# Designing a minibinder against a bacterial DUF3224 family protein

Target sequence: MKKLISKLTLSLVLFLSFGMTAEAQLAKSGKFSGTFNAAGKALAMHMLGEAPVFILAEIFGGTTNDAGSGIFHMGSFKCTFANEVVQMPKTVGNGYCTVRDADGDLFTMRASEKGSLVGSAVGATTFVHGTGKYKGITGSGWYKGTPLPEIQPGTFQITATMGGTYKLP

Starting binder, 79 residues: SEVKEMIRDFLDEDDLDDKEEQKKLKKIYKILAKEYGDANETLGELIDSFKKAIPNPNDFQRFVARALLREILKEIEKL

Modelled complex:
Amino acid sequence: MKKLISKLTLSLVLFLSFGMTAEAQLAKSGKFSGTFNAAGKALAMHMLGEAPVFILAEIFGGTTNDAGSGIFHMGSFKCTFANEVVQMPKTVGNGYCTVRDADGDLFTMRASEKGSLVGSAVGATTFVHGTGKYKGITGSGWYKGTPLPEIQPGTFQITATMGGTYKLP
Amino acid sequence: SEVKEMIRDFLDEDDLDDKEEQKKLKKIYKILAKEYGDANETLGELIDSFKKAIPNPNDFQRFVARALLREILKEIEKL
Repeated sequence: MKKLISKLTLSLVLFLSFGMTAEAQLAKSGKFSGTFNAAGKALAMHMLGEAPVFILAEIFGGTTNDAGSGIFHMGSFKCTFANEVVQMPKTVGNGYCTVRDADGDLFTMRASEKGSLVGSAVGATTFVHGTGKYKGITGSGWYKGTPLPEIQPGTFQITATMGGTYKLP
Repeated sequence: SEVKEMIRDFLDEDDLDDKEEQKKLKKIYKILAKEYGDANETLGELIDSFKKAIPNPNDFQRFVARALLREILKEIEKL
């Protein structure tokens, strides 16, 4: 029983130690590529009769970096997005997404998106704010998002690839 | 044509349960794809979008599917 407790304690310490060192090795500039997966729901929707024309949504998810480390890797994010239906089912949209890393440091991207109520979306992003090690971050990126099967009524799910560049002061 | 009247009847129907609504939507899609799928690029895209709106119906997808049927009717009437 004491041996099992010691093994569990050691595994927990190693996990915490690994997470505590990841932020210290962020390069001052570079390219990134990765994935995000998210779920969201509409906060408000404006209808013209029975047709939706404007959707305000809140989106939560996680990010990974293809390198297995670096910006976005093991991040949590929240977006607030507004989409207008410009020609059913085509949409244009804008929003902000904030990523929190394991150290609690934040960076925010502004996004401009073209998409479909029933299909994929593409976006262009820029860094607009950062805290801690992200203070003064600049750069830009892109994403290509694809809807996933709905798991619960009233929600939507997305997977996406993303990439871009960033620079720190 | 027969499919246009089917769409108009569907859009006017109330109180369909989800299973009956899905059955009618799938039937309408099958006929639209056969009769108008290759008519022009706009109708082809609308019909493909309609197919994507049918599965897993909910209040939002129901609105999108119905909105697409109205757009499809408009485009067919231009032919």

The site on this DUF3224 protein combines strand residues M45, M47, A51, P52, I55, Q87 and K90 with loop residues E50, M88, P89, L117, V118 and E150. It is largely nonpolar, with a few charged or polar side chains.

All structures and outcomes here are model predictions, and none comes from an experiment. Each design adds mutations to the working design, the best binder so far. Target residues are marked as such, and all others belong to the binder.

## Helices 3 and 4 and their connecting loop

Problem 1. The starting binder has no reliable placement on the target, so K52 in helix 3 has no assignable partner. What does K52R do?

Solution. Predicted affinity is about the same, and the starting sequence remains the working design. The placement is still uncertain, perhaps because trading one long, positive side chain for another changes little.

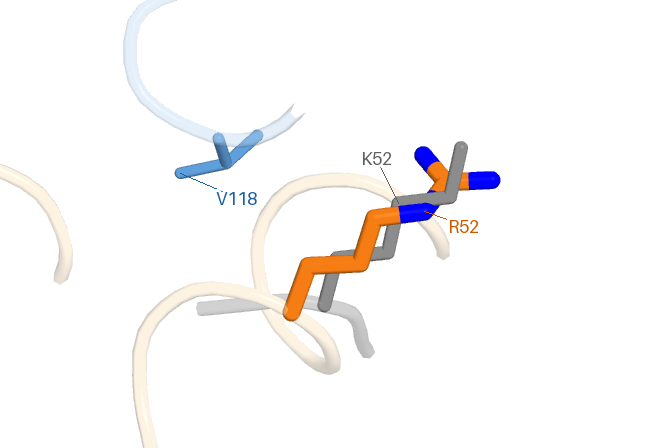
K52R near target V118, with the old side chain in gray, the new one in orange and the target in blue. These views use one predicted model apiece and draw its polar contacts as dashes; the text goes by what most predictions agree on, which may be fewer bonds.

Problem 2. F63 lies in helix 4, also without a defined partner. How does F63M fare?

Solution. The modelled interaction gets stronger, and this becomes the working design. The binder now takes a definite position, with M63 against target M47 and P52. Flexible methionine may fit this nonpolar patch where a rigid ring cannot.

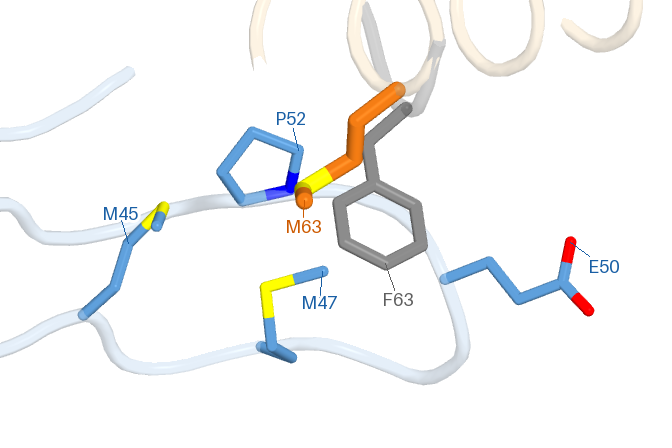
F63M with target M45, M47, E50 and P52.

Problem 3. E45 in helix 3 forms a salt bridge with target K90, while R70 in helix 4 lies against target E50 and pairs with its charge. What follows from E45D and R70V?

Solution. Predicted affinity is lower, so neither is kept. Both positions lose steady contact with the target. Aspartate is probably too short to reach, and valine has no charge to offer, though their separate costs are unknown.

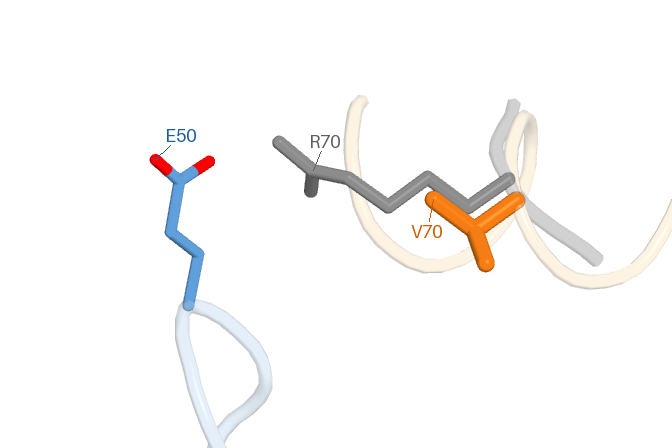
R70V with target E50.

Problem 4. E2 in helix 1 has no lasting target contact, whereas loop residue N58 rests against target E150 and hydrogen-bonds to it. What happens with E2K and N58T?

Solution. The design ranks lower and is set aside. It can no longer be placed reliably. Threonine may fail to reproduce the asparagine's hydrogen bond, but the charge reversal could also contribute.

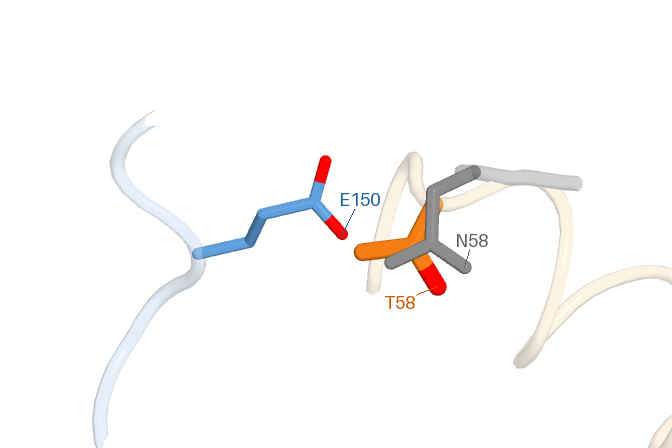
N58T with target E150.

Problem 5. In helix 3, L46 grazes target M88 and S49 sits against target P89. How do L46Y and S49D compare?

Solution. The pair is predicted to strengthen binding and is carried forward. Y46 brushes target Q87 and M88, and D49 meets target V118 as well as P89. This wider coverage may outweigh the packing lost between M63 and target P52 and between E71 and target M88.

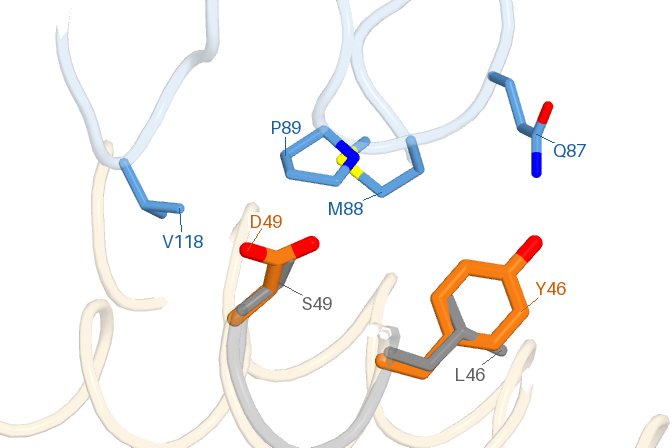
S49D and L46Y with target Q87, M88, P89 and V118.

## Helix 4 and the surrounding scaffold

Problem 6. Neither L25 in helix 2 nor I76 in helix 4 consistently touches the target. What is the effect of L25F with I76L?

Solution. Predicted affinity is higher, and both join the working design. Neither new residue makes steady contact, yet F60 and M63 gain packing against target P52, while R66 loses its salt bridge to target E50. A shift in the binder's internal packing is a plausible cause.

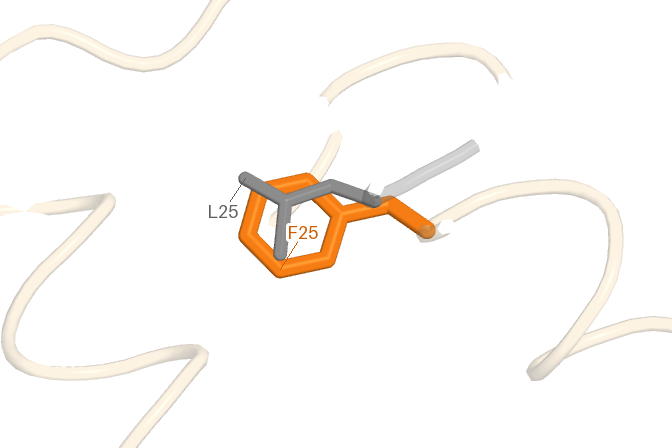
L25F, with no target residue close enough to draw.

Problem 7. In helix 4, A67 nestles against target A51 and M88, and L68 also leans on target M88. What do A67V and L68M do?

Solution. The modelled interaction gets much weaker, and both are dropped. V67 keeps alanine's partners, but M68 only skims target M88 and P89. Elsewhere, A53, N56 and V64 gain target V118, P149 and M88 respectively, while D49 loses target V118. The altered shapes seem to reseat the binder less favorably.

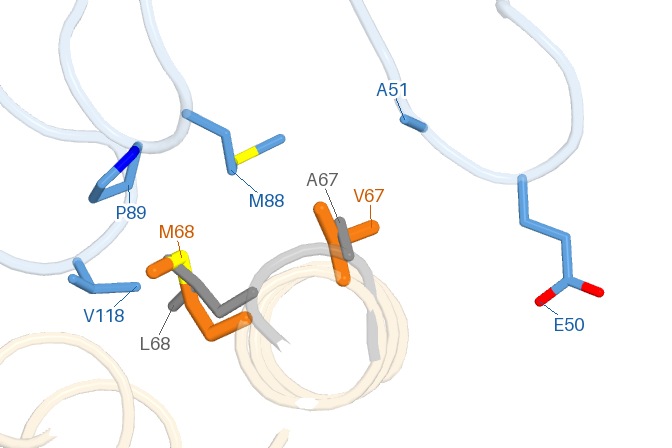
A67V and L68M with target E50, A51, M88, P89 and V118.

Problem 8. Along helix 4, F60 covers target M45, P52, I55 and L117, V64 meets target L117, and E71 just reaches target M88. How does a design with F60K, V64L and E71I rank?

Solution. It ranks far lower, leaving the working design unchanged. K60 merely brushes target F156. L64 adds target P52 and M88, and I71 presses on target M88, which A67 loses. Removing the ring from its hydrophobic patch is a likely cost, although crowding around target M88 may matter too.

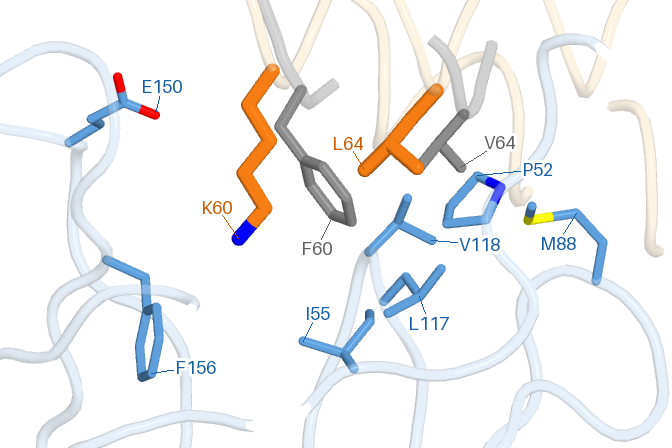
V64L and F60K with target residues including P52, I55, M88, L117 and F156.

Problem 9. Y46 lightly touches target Q87 and M88, D49 contacts target P89 and V118, and A67 sits on target A51 and M88. What comes of Y46W, D49S and A67L?

Solution. Predicted affinity is much lower, and none is retained. No dependable binding geometry emerges. Leucine may be too large for alanine's space, but the bulky tryptophan and the return to serine could share the blame.

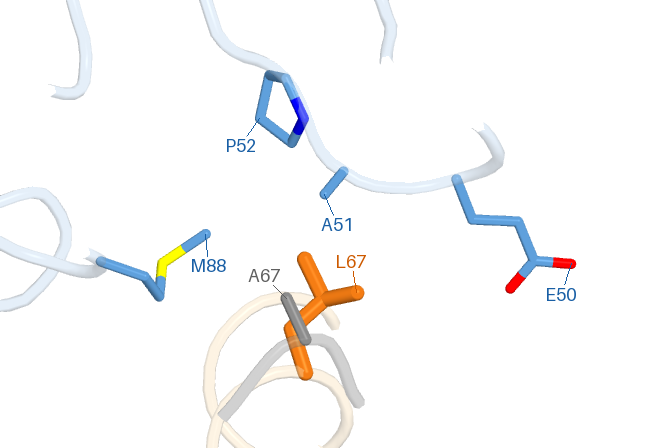
A67L with target E50, A51, P52 and M88.

## The periphery and the helix 3 edge

Problem 10. Q22 in helix 2 has no regular partner on the target. What does Q22D change?

Solution. This mutation is predicted to strengthen binding, so it stays. D22 has no regular partner either, and the contacts do not explain the gain.

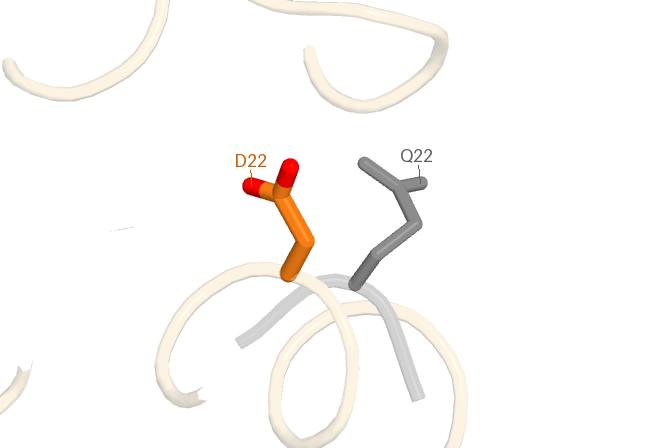
Q22D, with no target residue near enough to show.

Problem 11. D14 in a loop and G44 and P55 in helix 3 all lack steady target contacts. What happens with D14H, G44R and P55K?

Solution. The design ranks higher and becomes the working design. Of the new residues only H14 reaches the target, faintly, at E50, but Q61 gains a hydrogen bond to the backbone of target L117. Replacing glycine and proline may stabilize helix 3, and a less negative binder may suit the site's glutamates. No single mutation can be credited.

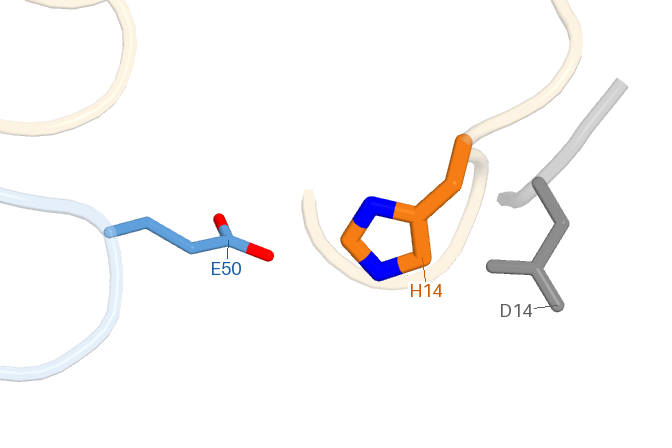
D14H with target E50.

Problem 12. E45 pairs with target K90, and Y46 grazes target Q87 and M88. How do the less polar E45I and Y46F fare?

Solution. They are predicted to weaken binding and are left behind. I45 has no steady contact, and F46 keeps only a light touch on target M88. As with E45D, the missing salt bridge is a likely reason, though neither design isolates it.

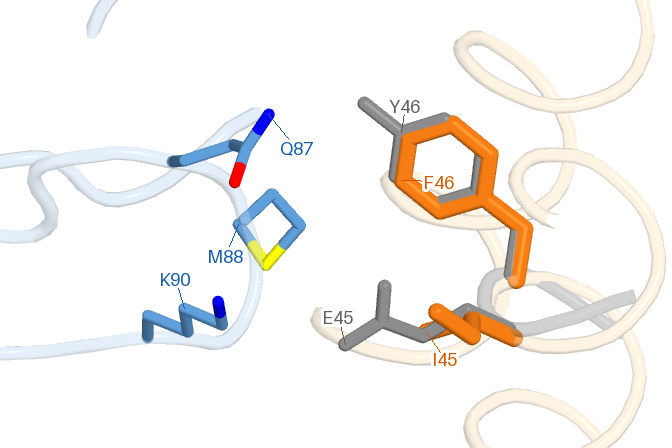
Y46F and E45I with target Q87, M88 and K90.

## The surface facing target M88 and L117

Problem 13. F60 now lies on target M45, I55 and L117, A67 on target A51 and M88, and L68 on target M88. What results from F60H, A67D and L68Q?

Solution. Predicted affinity is far lower, so the working design stands. The binder's position becomes uncertain, probably because polar groups would have to shed water to sit against nonpolar surfaces that offer little in return.

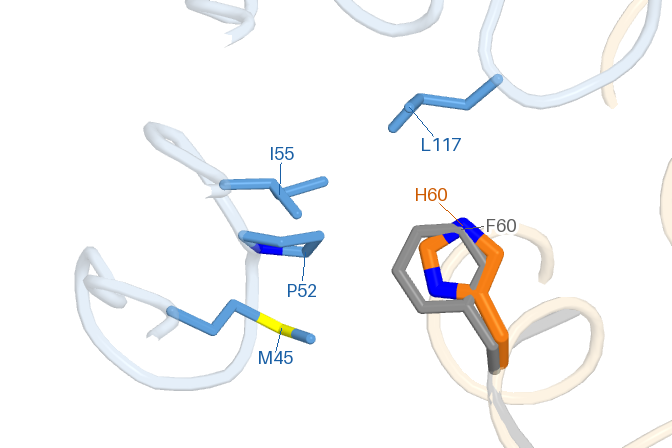
F60H laid onto the working design's pose, with target M45, P52, I55 and L117.

Problem 14. E71 in helix 4 makes only glancing contact with target M88. What does E71G do?

Solution. The modelled interaction gets weaker, and E71 stays. G71 has no lasting contact. Since the old contact is marginal, glycine's tendency to loosen a helix may be the larger cost.

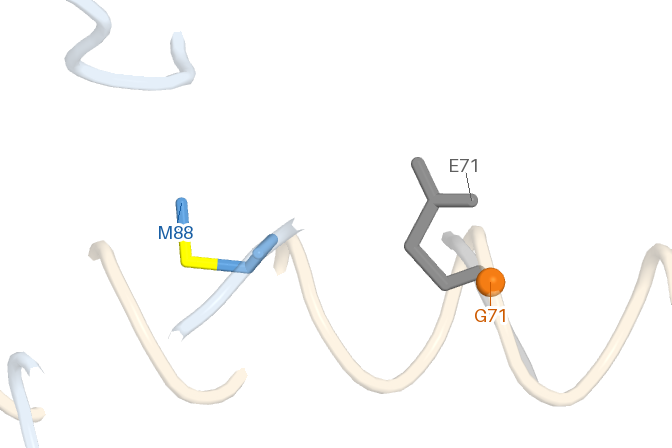
E71G with target M88.

Problem 15. L68 rests on target M88. How does the aromatic substitution L68F compare?

Solution. It ranks far lower and is discarded. F68 reaches target M88, P89 and V118, but E45 loses its salt bridge to target K90, D49 loses target P89, and A67 loses target A51. The larger ring appears to gain its contacts by displacing other parts of the interface.

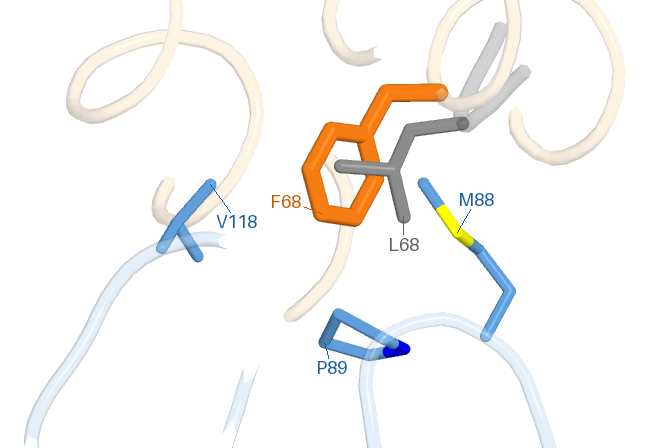
L68F with target M88, P89 and V118.

Problem 16. D49 in helix 3 lies against target P89 and V118. What follows from D49E, which keeps the charge and adds a methylene group?

Solution. Predicted affinity is lower, so D49 remains. E49 has the same partners, leaving the result unexplained by contacts alone. The longer side chain may be harder to hold in place.

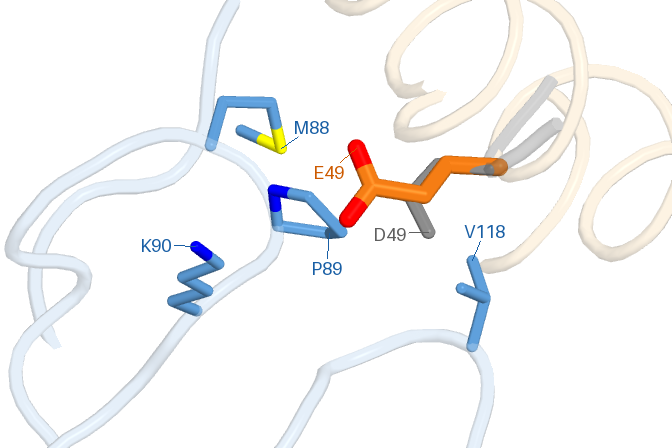
D49E with target M88, P89, K90 and V118.

Problem 17. F60 contacts target M45, I55 and L117, Q61 hydrogen-bonds to the backbone of target L117, and L68 meets target M88. What do F60T, Q61I and L68K do?

Solution. Together they are predicted to weaken binding greatly, and none is kept. The binder has no trustworthy placement. Each could contribute: threonine covers less surface, isoleucine's side chain cannot hydrogen-bond, and lysine brings charge to a nonpolar contact.

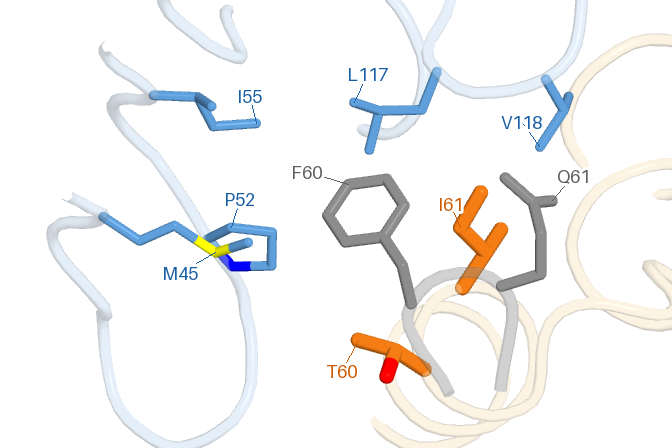
F60T and Q61I with target M45, P52, I55, L117 and V118.

## The whole interface

The best design overall is design 11, which ranks far higher than the start and has a confidently predicted interface. It carries D14H, Q22D, L25F, G44R, L46Y, S49D, P55K, F63M and I76L.

Final sequence: SEVKEMIRDFLDEHDLDDKEEDKKFKKIYKILAKEYGDANETLREYIDDFKKAIKNPNDFQRMVARALLREILKELEKL

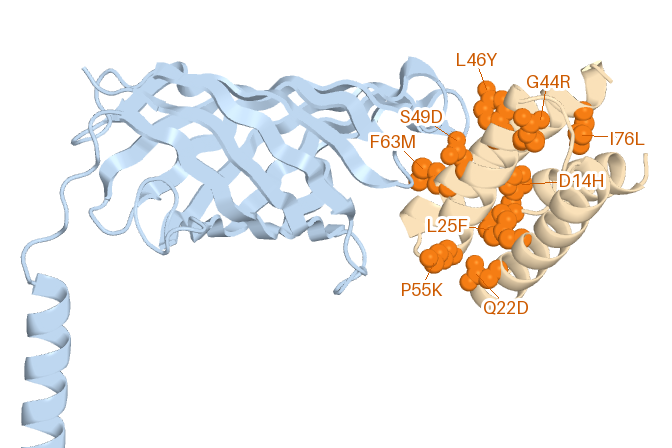
The final complex, with the target in pale blue, the binder in pale orange and side chains that differ from the start as orange spheres.

The predictions favor a closely fitted hydrophobic face on helix 4. It places aromatic F60 on target M45, I55 and L117, flexible M63 on target M45, M47 and P52, and compact V64 on target L117. Small A67 fits against target A51 and M88, with medium-sized L68 also on target M88. Single mutations support the choices at 63 and 68, while the others rest on combined changes.

Around that face, the favored design uses side chains of suitable reach. E45 and R70 form salt bridges with target K90 and E50, and the amides N58 and Q61 hydrogen-bond to target E150 and the target L117 backbone. Short D49 lies on target P89 and shares target V118 with K52.

The predictions argue against polar or charged residues at 60, 67 and 68, extra bulk at 67 or 68, glutamate at 49, glycine at 71, and mutations that give up the salt bridges at 45 and 70.